Biochemist: The target is a sensor domain-containing protein from an unclassified Mycobacterium.

Target sequence: MSDKVQDRDGNLFITVEPKQCSGMALEVDPPLIFDLDPAATDGGHWVTEDGRNVVIDEAAGVYPADFDAEHALAETKRTIDSCRSVPFTVTDMRGREYHFRLLPQVDSGSPDIVLYSFAAPDWACDNAFTAAHNAAVRISTCATVNGYDVLSLARDALKRIETLANTTA

Starting nanobody sequence: EVQLVESGGGVVQPGGSLRLSCAASGSITDDIVFAWYRQAPGKQRELVALINEEGKLYSADSVKGRFTISRVNAKDTVYLQMNSLRPEDTALYYCYMNQIVDGPVVAYWGQGTLVTVSS

Predicted complex (target, then binder):
């Protein structure tokens, strides 16, 4: 079975309440990528076939030379923290509602990767934001339960950013 | 394969009304969702209104009470009634549809119809 069937506009999250949680949870033109005013963007949306049917969304931005990746990472942490004690409701592109809460913070072991997870009774997501040089990537992995290794996806994305930066010296 | 064709965009004064239409054609199933999105220059796309397969309605806070999504019983045409229009409603409005085809959701976008609200 192929894990490349889904398009990027399928079951993405399109509304978030309260609005302070939008920065971490919106998936159509995600604010973590688009509010930084990217010069170019890319992304993908697919479903794994490993028996769990994990839905994966990835959005990437490339920014002008004055982009401050450390600032972007710090702002991401502030956005997540503003939503930590607050339940939040999302609606996806099928109009389905999920009532999420953030799970406890997990350290990625890297200053360039922020991890955050949230769960509802019927759906759960493990997410990552990584930024370095003039690029950033947001990754969401969702299924009926948490547990997908989003950190490995984020490490691969960070390696791609670092490789491209080194070859364009 | 599904095609979406929007119509009804145009120029209108503040406080005016427009009705956008979207005609869907092609291989349409019974399990469909319609929505309208909009994108102003330099802004992100945003949801305007959505009607799900059960007929439940969702809309952005910025348009609640002013815009109404509806569809014909045959489920091949969707409308956006836009009342009390404001300059900030100026945008390219996209019809959006998704449906379930043997498991995965498949999504379709129209080309967009321009709405300009100017005094």
């Amino acid at each position: 079975m192929s894990d490349k069937v889904q398009d990027r506009d399928g079951n993405l999250f399109i509304t978030v309440e309260p609005k302070q949680c939008s920065g971490m949870a919106l998936e159509v033109d995600p604010p973590l990528i688009f509010d930084l005013d990217p010069a170019a963007t890319d992304g993908g949306h697919w479903v794994t076939e490993d028996g769990r049917n994990v839905v994966i969304d990835e959005a990437a931005g490339v920014y002008p030379a004055d982009f401050d990746a450390e600032h972007a990472l710090a702002e991401t942490k502030r956005t997540i923290d503003s939503c930590r004690s607050v339940p939040f409701t999302v609606t996806d592109m099928r109009g389905r509602e999920y009532h999420f809460r953030l799970l406890p913070q997990v350290d990625s072991g890297s200053p360039d990767i922020v991890l955050y997870s949230f769960a509802a009774p019927d759906w759960a997501c493990d997410n990552a934001f990584t930024a370095a040089h003039n690029a950033a990537v947001r990754i969401s992995t969702c299924a009926t339960v948490n547990g997908y290794d989003v950190l490995s996806l984020a490490r691969d994305a960070l390696k791609r950013i670092e490789t491209l930066a080194n070859t364009t010296a | 394969e599904v095609q979406l064709v929007e119509s009804g965009g145009g120029v209108v004064q503040p406080g005016g009304s427009l009705r956008l239409s979207c005609a869907a054609s092609g291989s349409i199933t019974d399990d469909i969702v319609f929505a309208w999105y909009r994108q102003a220059p330099g802004k992100q796309r945003e949801l305007v209104a959505l009607i799900n397969e059960e007929g439940k309605l969702y809309s952005a806070d910025s348009v609640k009470g002013r815009f109404t999504i509806s569809r014909v019983n045959a489920k091949d045409t969707v409308y956006l009634q836009m009342n009390s229009l404001r300059p900030e409603d100026t945008a390219l409005y996209y019809c959006y549809m998704n449906q379930i085809v043997d498991g995965p959701v498949v999504a379709y976008w129209g080309q967009g119809t321009l709405v300009t609200v100017s005094s």

Structural biologist: All structures and binding outcomes here are computed, with no measurements behind them.

Biochemist: Numbering sequentially along each chain, how do the nanobody swaps Y96R and V105S alter the interaction?

Structural biologist: The predicted interaction is diminished. In the starting CDR3, Tyr96 rests on target Met93, and Val105 on target Gly10 and Arg94. A charge and a small polar group may suit those packing roles poorly, but the mutant has no reliable pose to confirm it.

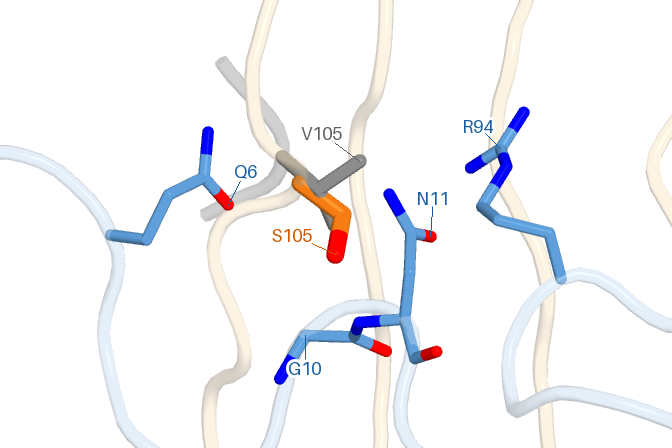
V105S overlaid on the earlier pose, with the old side chain gray, the new one orange, and target Gly10, Asn11 and Arg94 blue. Throughout, dashed lines are the polar contacts of just the one model drawn; a bond that most other predictions lack is treated as absent in the text.

Biochemist: Would V105Q with V106D strengthen the starting design's grip?

Structural biologist: No, the modelled grip weakens, and the pose becomes uncertain. Binder Val106 has no steady contact to lose, so I suspect the polar replacement for its neighbour Val105, although the added charge could also matter.

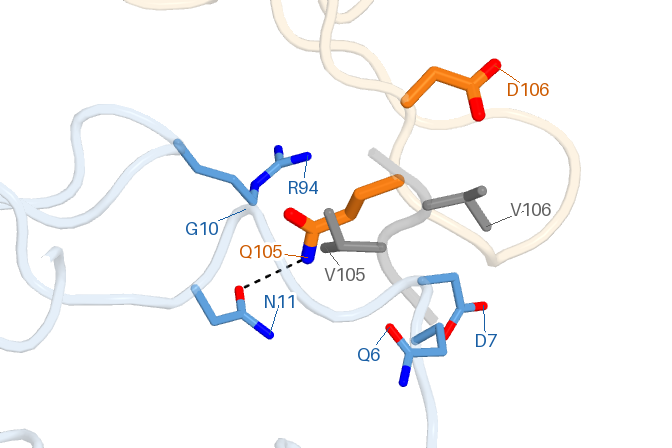
V105Q and V106D beside target Asp7, Gly10 and Arg94.

Biochemist: What is your verdict on N98Y with V105N?

Structural biologist: Unfavourable; predicted binding goes down. Binder Asn98 hydrogen-bonds to target Arg94 and the backbone of target Met93. Tyrosine may be too bulky to do likewise, while binder position 105 again turns polar. No dependable new contacts emerge.

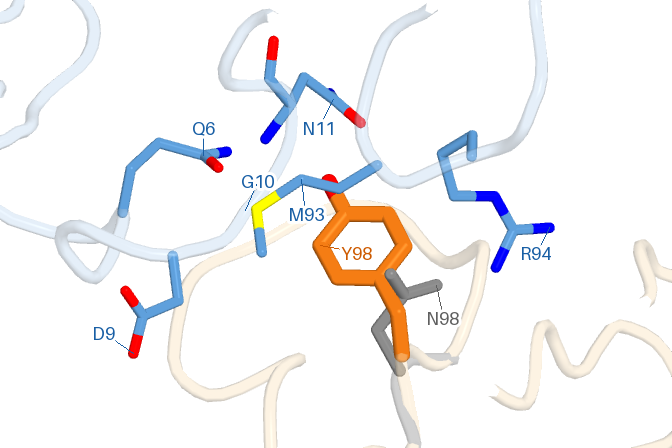
N98Y overlaid on the earlier pose, near target Asp9, Met93 and Arg94.

Biochemist: What do Y58D and Y96A do to the interaction?

Structural biologist: They are predicted to diminish it. Tyr58 in CDR2 lies against target Thr91, Gly95 and Glu97, and hydrogen-bonds to that glycine's backbone. The mutant cannot be placed reliably, but removing both rings probably sacrifices packing, and aspartate might repel target Glu97.

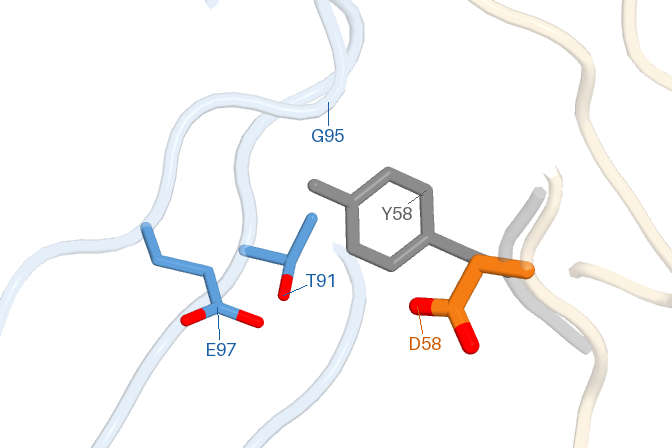
Y58D overlaid on the earlier pose, near target Thr91, Gly95 and Glu97.

Biochemist: Would F34Y with Y58F tighten the nanobody's hold?

Structural biologist: Yes, predicted binding strengthens, making this the best design so far. Binder position 34 has no steady contact before or after. Binder Phe58, lacking the hydroxyl, loses the hydrogen bond and keeps only its packing on target Gly95. Binder Asp61 also loses its salt bridge to target Lys19. These contacts don't explain the gain.

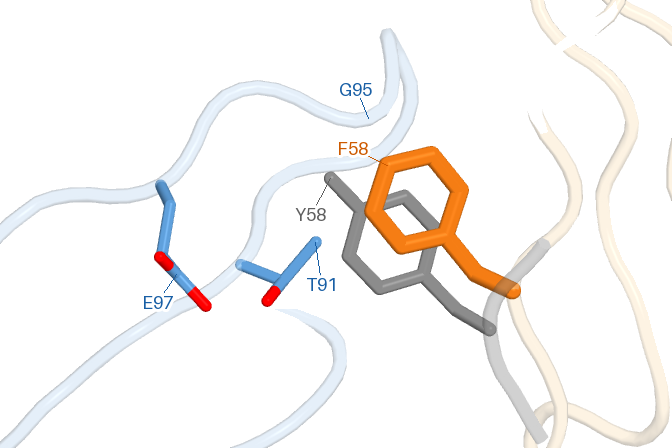
Y58F beside target Thr91, Gly95 and Glu97.

Biochemist: Building on that, how would you judge I32M with F58Y?

Structural biologist: Unfavourable; computed binding falls, with no settled pose. Binder Ile32 only grazes target Arg94, and the other swap restores the hydroxyl near target Gly95. That fits a preference for phenylalanine, but the flexible methionine could equally be responsible.

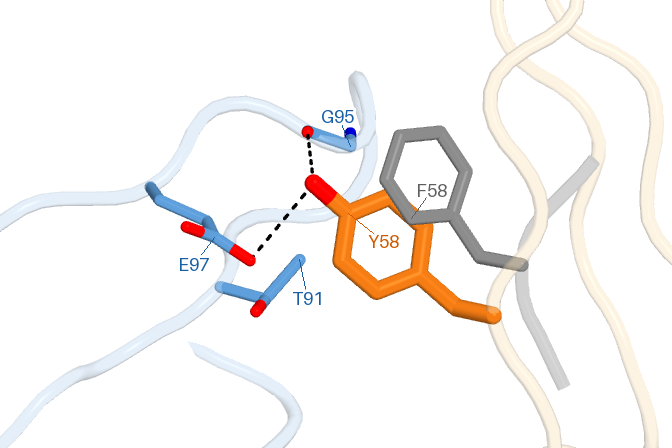
F58Y beside target Thr91, Gly95 and Glu97.

Biochemist: How do D31P and N98Y change the interaction?

Structural biologist: It is greatly diminished in the prediction. Asp31 in CDR1 holds target Arg94 through a salt bridge and a backbone hydrogen bond. Proline removes the charge and constrains the backbone, while binder Asn98, another partner of that arginine, goes too. Both losses plausibly contribute, though the new arrangement is unclear.

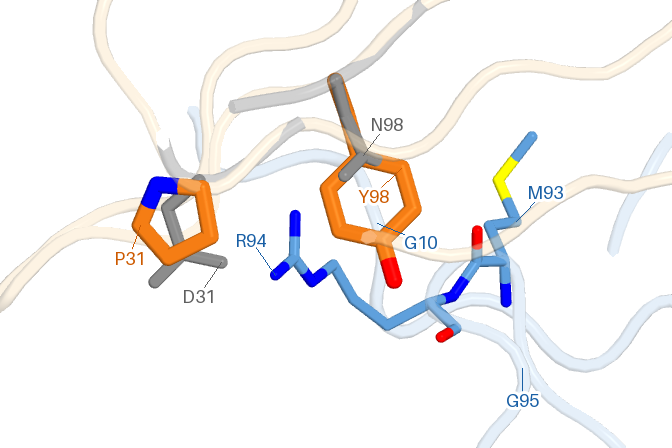
N98Y and D31P overlaid on the earlier pose, near target Met93, Arg94 and Gly95.

Biochemist: Would N98E and V105E improve the grip?

Structural biologist: No, the expected grip is weaker, and the placement is doubtful. Glutamate could in principle pair with target Arg94, but binder Val105 now lies against target Asp9 as well as that arginine. An acid there may be repelled, and binder Glu98 may not reproduce asparagine's hydrogen bonds.

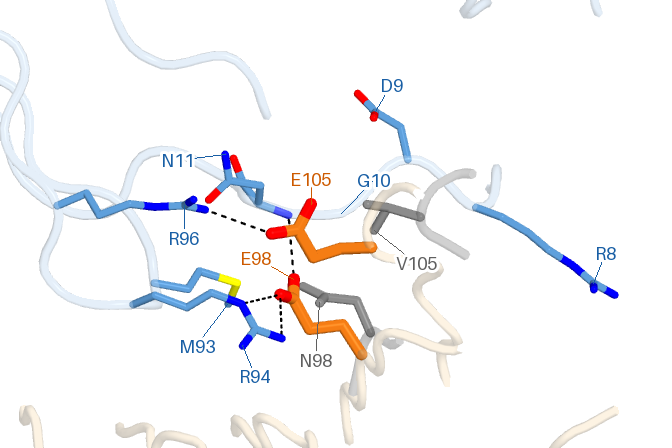
V105E and N98E beside target Asp9, Met93 and Arg94.

Biochemist: What verdict do V33D, N98Y and P104E get?

Structural biologist: Strongly unfavourable; predicted binding drops sharply. Binder Val33 packs against target Arg94, whereas binder Pro104 has no steady partner. Replacing the valine and asparagine together may disrupt the arginine's surroundings, and losing proline may loosen CDR3. No trustworthy pose tests either idea.

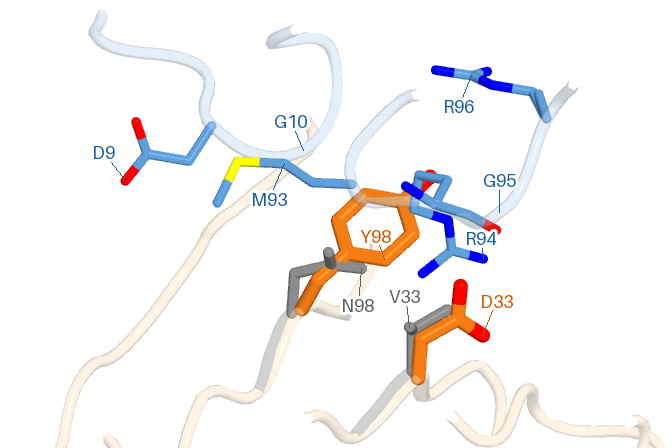
N98Y and V33D overlaid on the earlier pose, near target Met93, Arg94 and Arg96.

Biochemist: How do I32F, Y96S and P104I affect the interaction?

Structural biologist: They leave its predicted strength about the same, so they aren't kept. The pose shifts: binder Phe32 and Ser96 make no steady contact, and binder Asp31 and Val33 let go of target Arg94. Meanwhile, binder Ile104 settles against target His45, Val47 and Val55. Binder Val33, Leu50 and Asn52 also gain target Met93, Ile14 and the Arg94 backbone, respectively. The new, largely hydrophobic contacts seem to offset the losses.

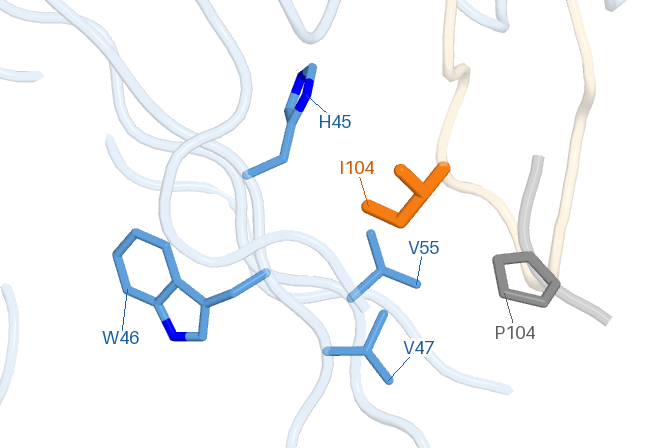
P104I near target His45, Val47 and Val55, with the old binder overlaid on the new pose.

Biochemist: Would D31L with Y96K strengthen binding?

Structural biologist: No, modelled binding is far weaker, without a convincing pose. Leucine cannot keep the salt bridge to target Arg94, and lysine replaces the ring beside target Met93 with a flexible, charged chain that is probably costly to bury.

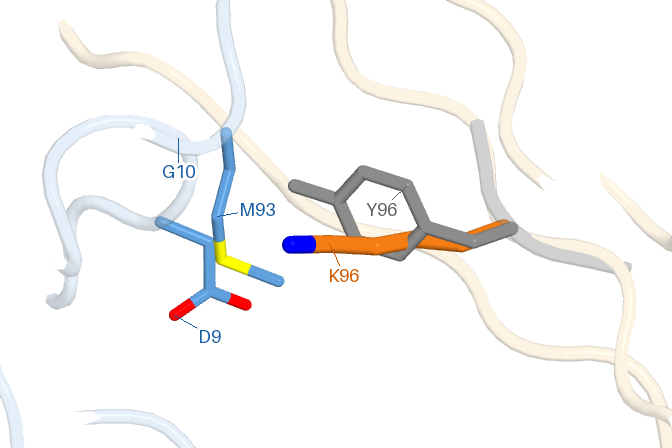
Y96K overlaid on the earlier pose, near target Asp9, Gly10 and Met93.

Biochemist: And your verdict on D31Q with Y96L?

Structural biologist: Very unfavourable; predicted binding falls steeply. Glutamine stays polar and leucine is hydrophobic, but they supply neither the charge facing target Arg94 nor the broad ring against target Met93. Either loss could matter, and the new contacts are unresolved.

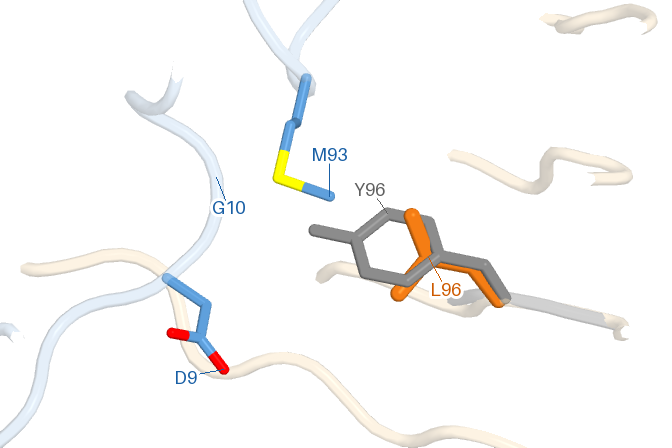
Y96L overlaid on the earlier pose, near target Asp9, Gly10 and Met93.

Biochemist: How does the interaction respond to D31E with N98Y?

Structural biologist: It is greatly diminished in the model, leaving no clear pose. Glutamate keeps the charge, but its extra length may spoil the fit to target Arg94. Every mutant carrying N98Y has lost ground, however, so I can't single out the glutamate.

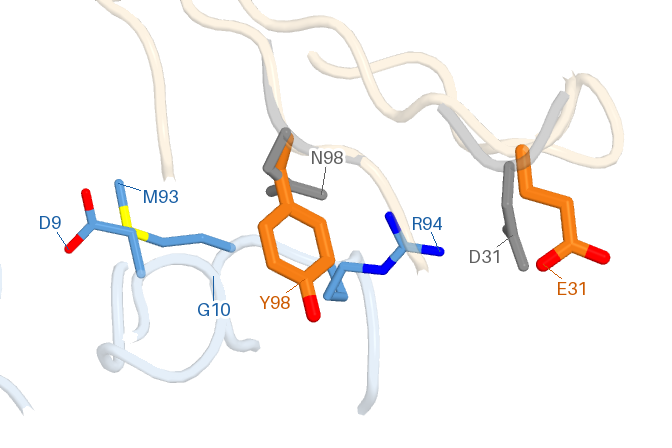
N98Y and D31E overlaid on the earlier pose, near target Asp9, Met93 and Arg94.

Biochemist: Would E53A, K56Q and D102P give a firmer grip?

Structural biologist: Yes, predicted binding strengthens, and this becomes the best design so far. Binder Ala53 gives up glutamate's salt bridge to target Arg94. Binder Gln56 brushes target Arg94 and Gly95, where lysine had no steady contact, and binder position 102 still has no regular partner.

The pose shifts too. Binder Val33 gains packing on target Met93, and binder Leu47 gains target Val28 and a backbone hydrogen bond to target Asp29. Binder Gln44 and Arg45 release that aspartate, and binder Phe58 leaves target Gly95. The reseating may help, as might proline stiffening CDR3, but no swap can take sole credit.

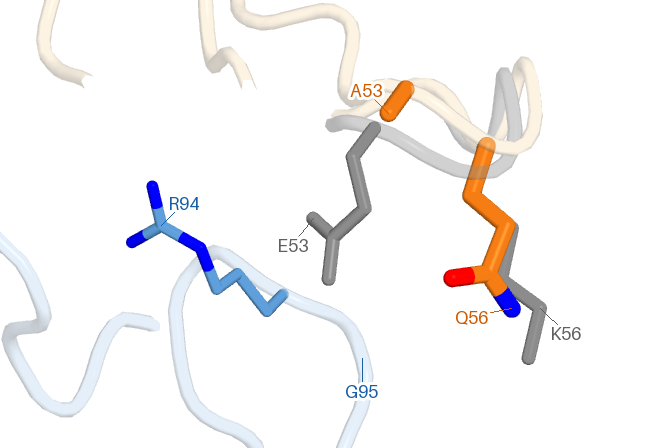
K56Q and E53A near target Arg94 and Gly95, with the old binder overlaid on the new pose.

Biochemist: With those carried forward, how do you rate E54G with L57I?

Structural biologist: Favourable; computed binding goes up, and both are kept. Neither CDR2 position touches the target steadily, before or after. Elsewhere, binder Phe58 gains packing on target Thr91, and binder Ala107 on target Asp9. The effect looks indirect, perhaps through glycine's backbone freedom or isoleucine's branching adjusting the loop.

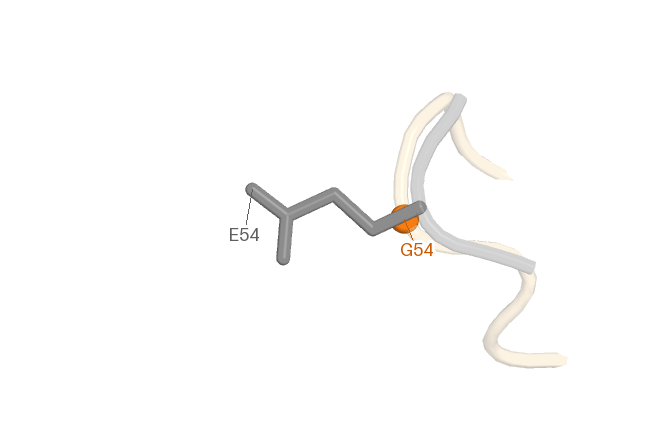
E54G, with no target residue close enough to draw.

Biochemist: How do F58L and A107L alter that design's interaction?

Structural biologist: The predicted interaction is much diminished. Binder Phe58 now sits against target Ile14, Thr15 and Thr91, a patch leucine may cover less well. At binder position 107, leucine may crowd target Asp9. Both ideas are tentative without a reliable pose.

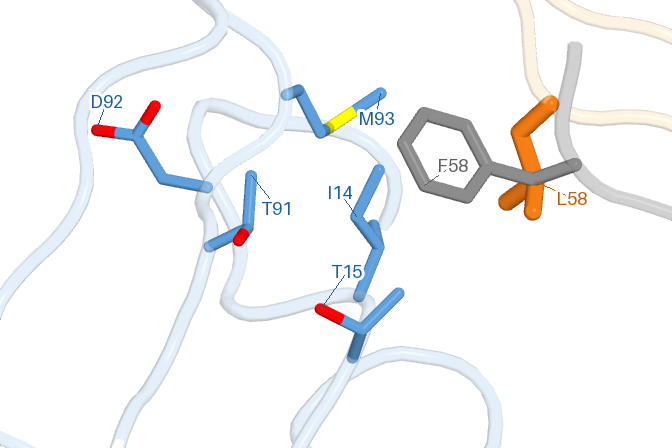
F58L beside target Ile14, Thr15 and Thr91.

Biochemist: Would F58Y with Y108I strengthen the hold?

Structural biologist: No, the modelled hold is far weaker, and its geometry is uncertain. The added hydroxyl may fit poorly against target Ile14, Thr15 and Thr91. Binder Tyr108 has no steady target contact, but its ring could support CDR3, so either swap may be responsible.

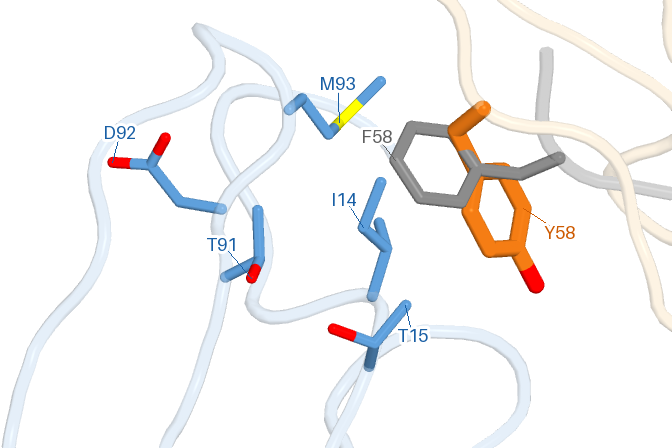
F58Y beside target Ile14, Thr15 and Thr91.

Biochemist: What verdict would you give D31Y with Y108D?

Structural biologist: Strongly unfavourable; expected binding drops a long way. Binder Asp31 now packs against target Arg94 besides making its salt bridge and backbone hydrogen bond. A bulky, neutral ring probably disrupts that fit, although no firm pose emerges and losing binder Tyr108 may contribute.

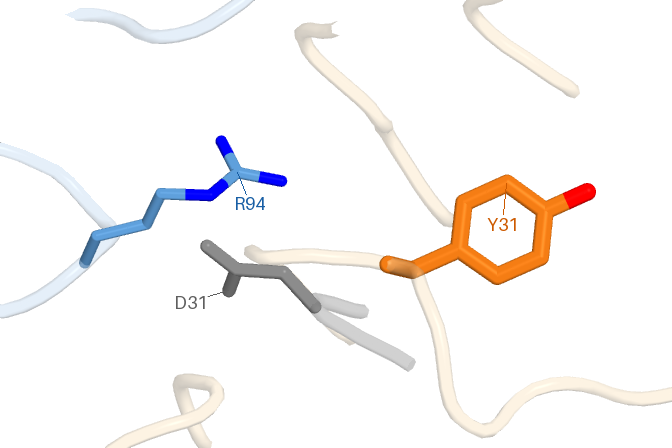
D31Y overlaid on the earlier pose, near target Arg94.

Biochemist: Which design comes out best overall?

Structural biologist: The one carrying F34Y, E53A, E54G, K56Q, L57I, Y58F and D102P. Its predicted binding is far better than the starting design's, with moderate confidence in the interface.

Final sequence: EVQLVESGGGVVQPGGSLRLSCAASGSITDDIVYAWYRQAPGKQRELVALINAGGQIFSADSVKGRFTISRVNAKDTVYLQMNSLRPEDTALYYCYMNQIVPGPVVAYWGQGTLVTVSS

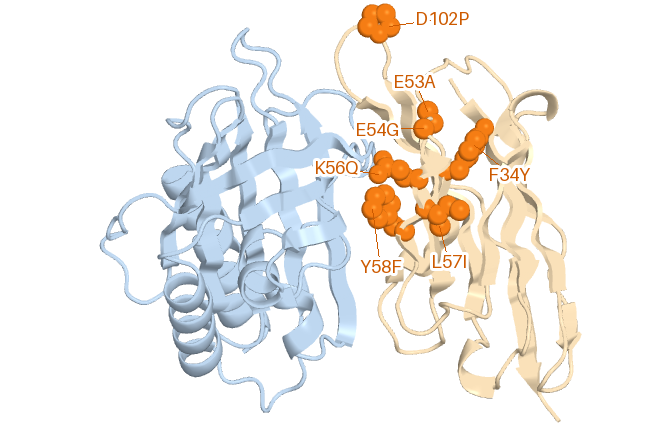
The final complex, with the target pale blue, the binder pale orange and the side chains that differ from the start as orange spheres.

Biochemist: So what does this target want from a binder?

Structural biologist: The predictions favour surrounding target Met93 and Arg94. The arginine takes a short acid at binder position 31, hydrogen-bonding amides at binder Asn52 and Asn98, and hydrophobic packing from binder Val33 and Ile100. The methionine rests against binder Val33, Leu50 and Tyr96.

Around that centre, they favour binder Phe58 on target Ile14, Thr15 and Thr91, and compact binder Val105 and Ala107 by target Gly10 and Asp9. The nanobody framework joins in, with Leu47 on target Ile14 and Val28, Gln44 on target Phe34 and Thr41, and Trp109 hydrogen-bonding to target Asp9.

Since the swaps come in groups, the cautions are inferences. The predictions argue against replacing binder Asp31 or Asn98, making Val105 polar, or exchanging Phe58 for leucine or tyrosine. Losing binder Tyr96 is tolerated only alongside a shifted pose with new packing. They favour keeping the central contacts while varying nearby loop positions, even at the cost of a salt bridge like that of binder Glu53.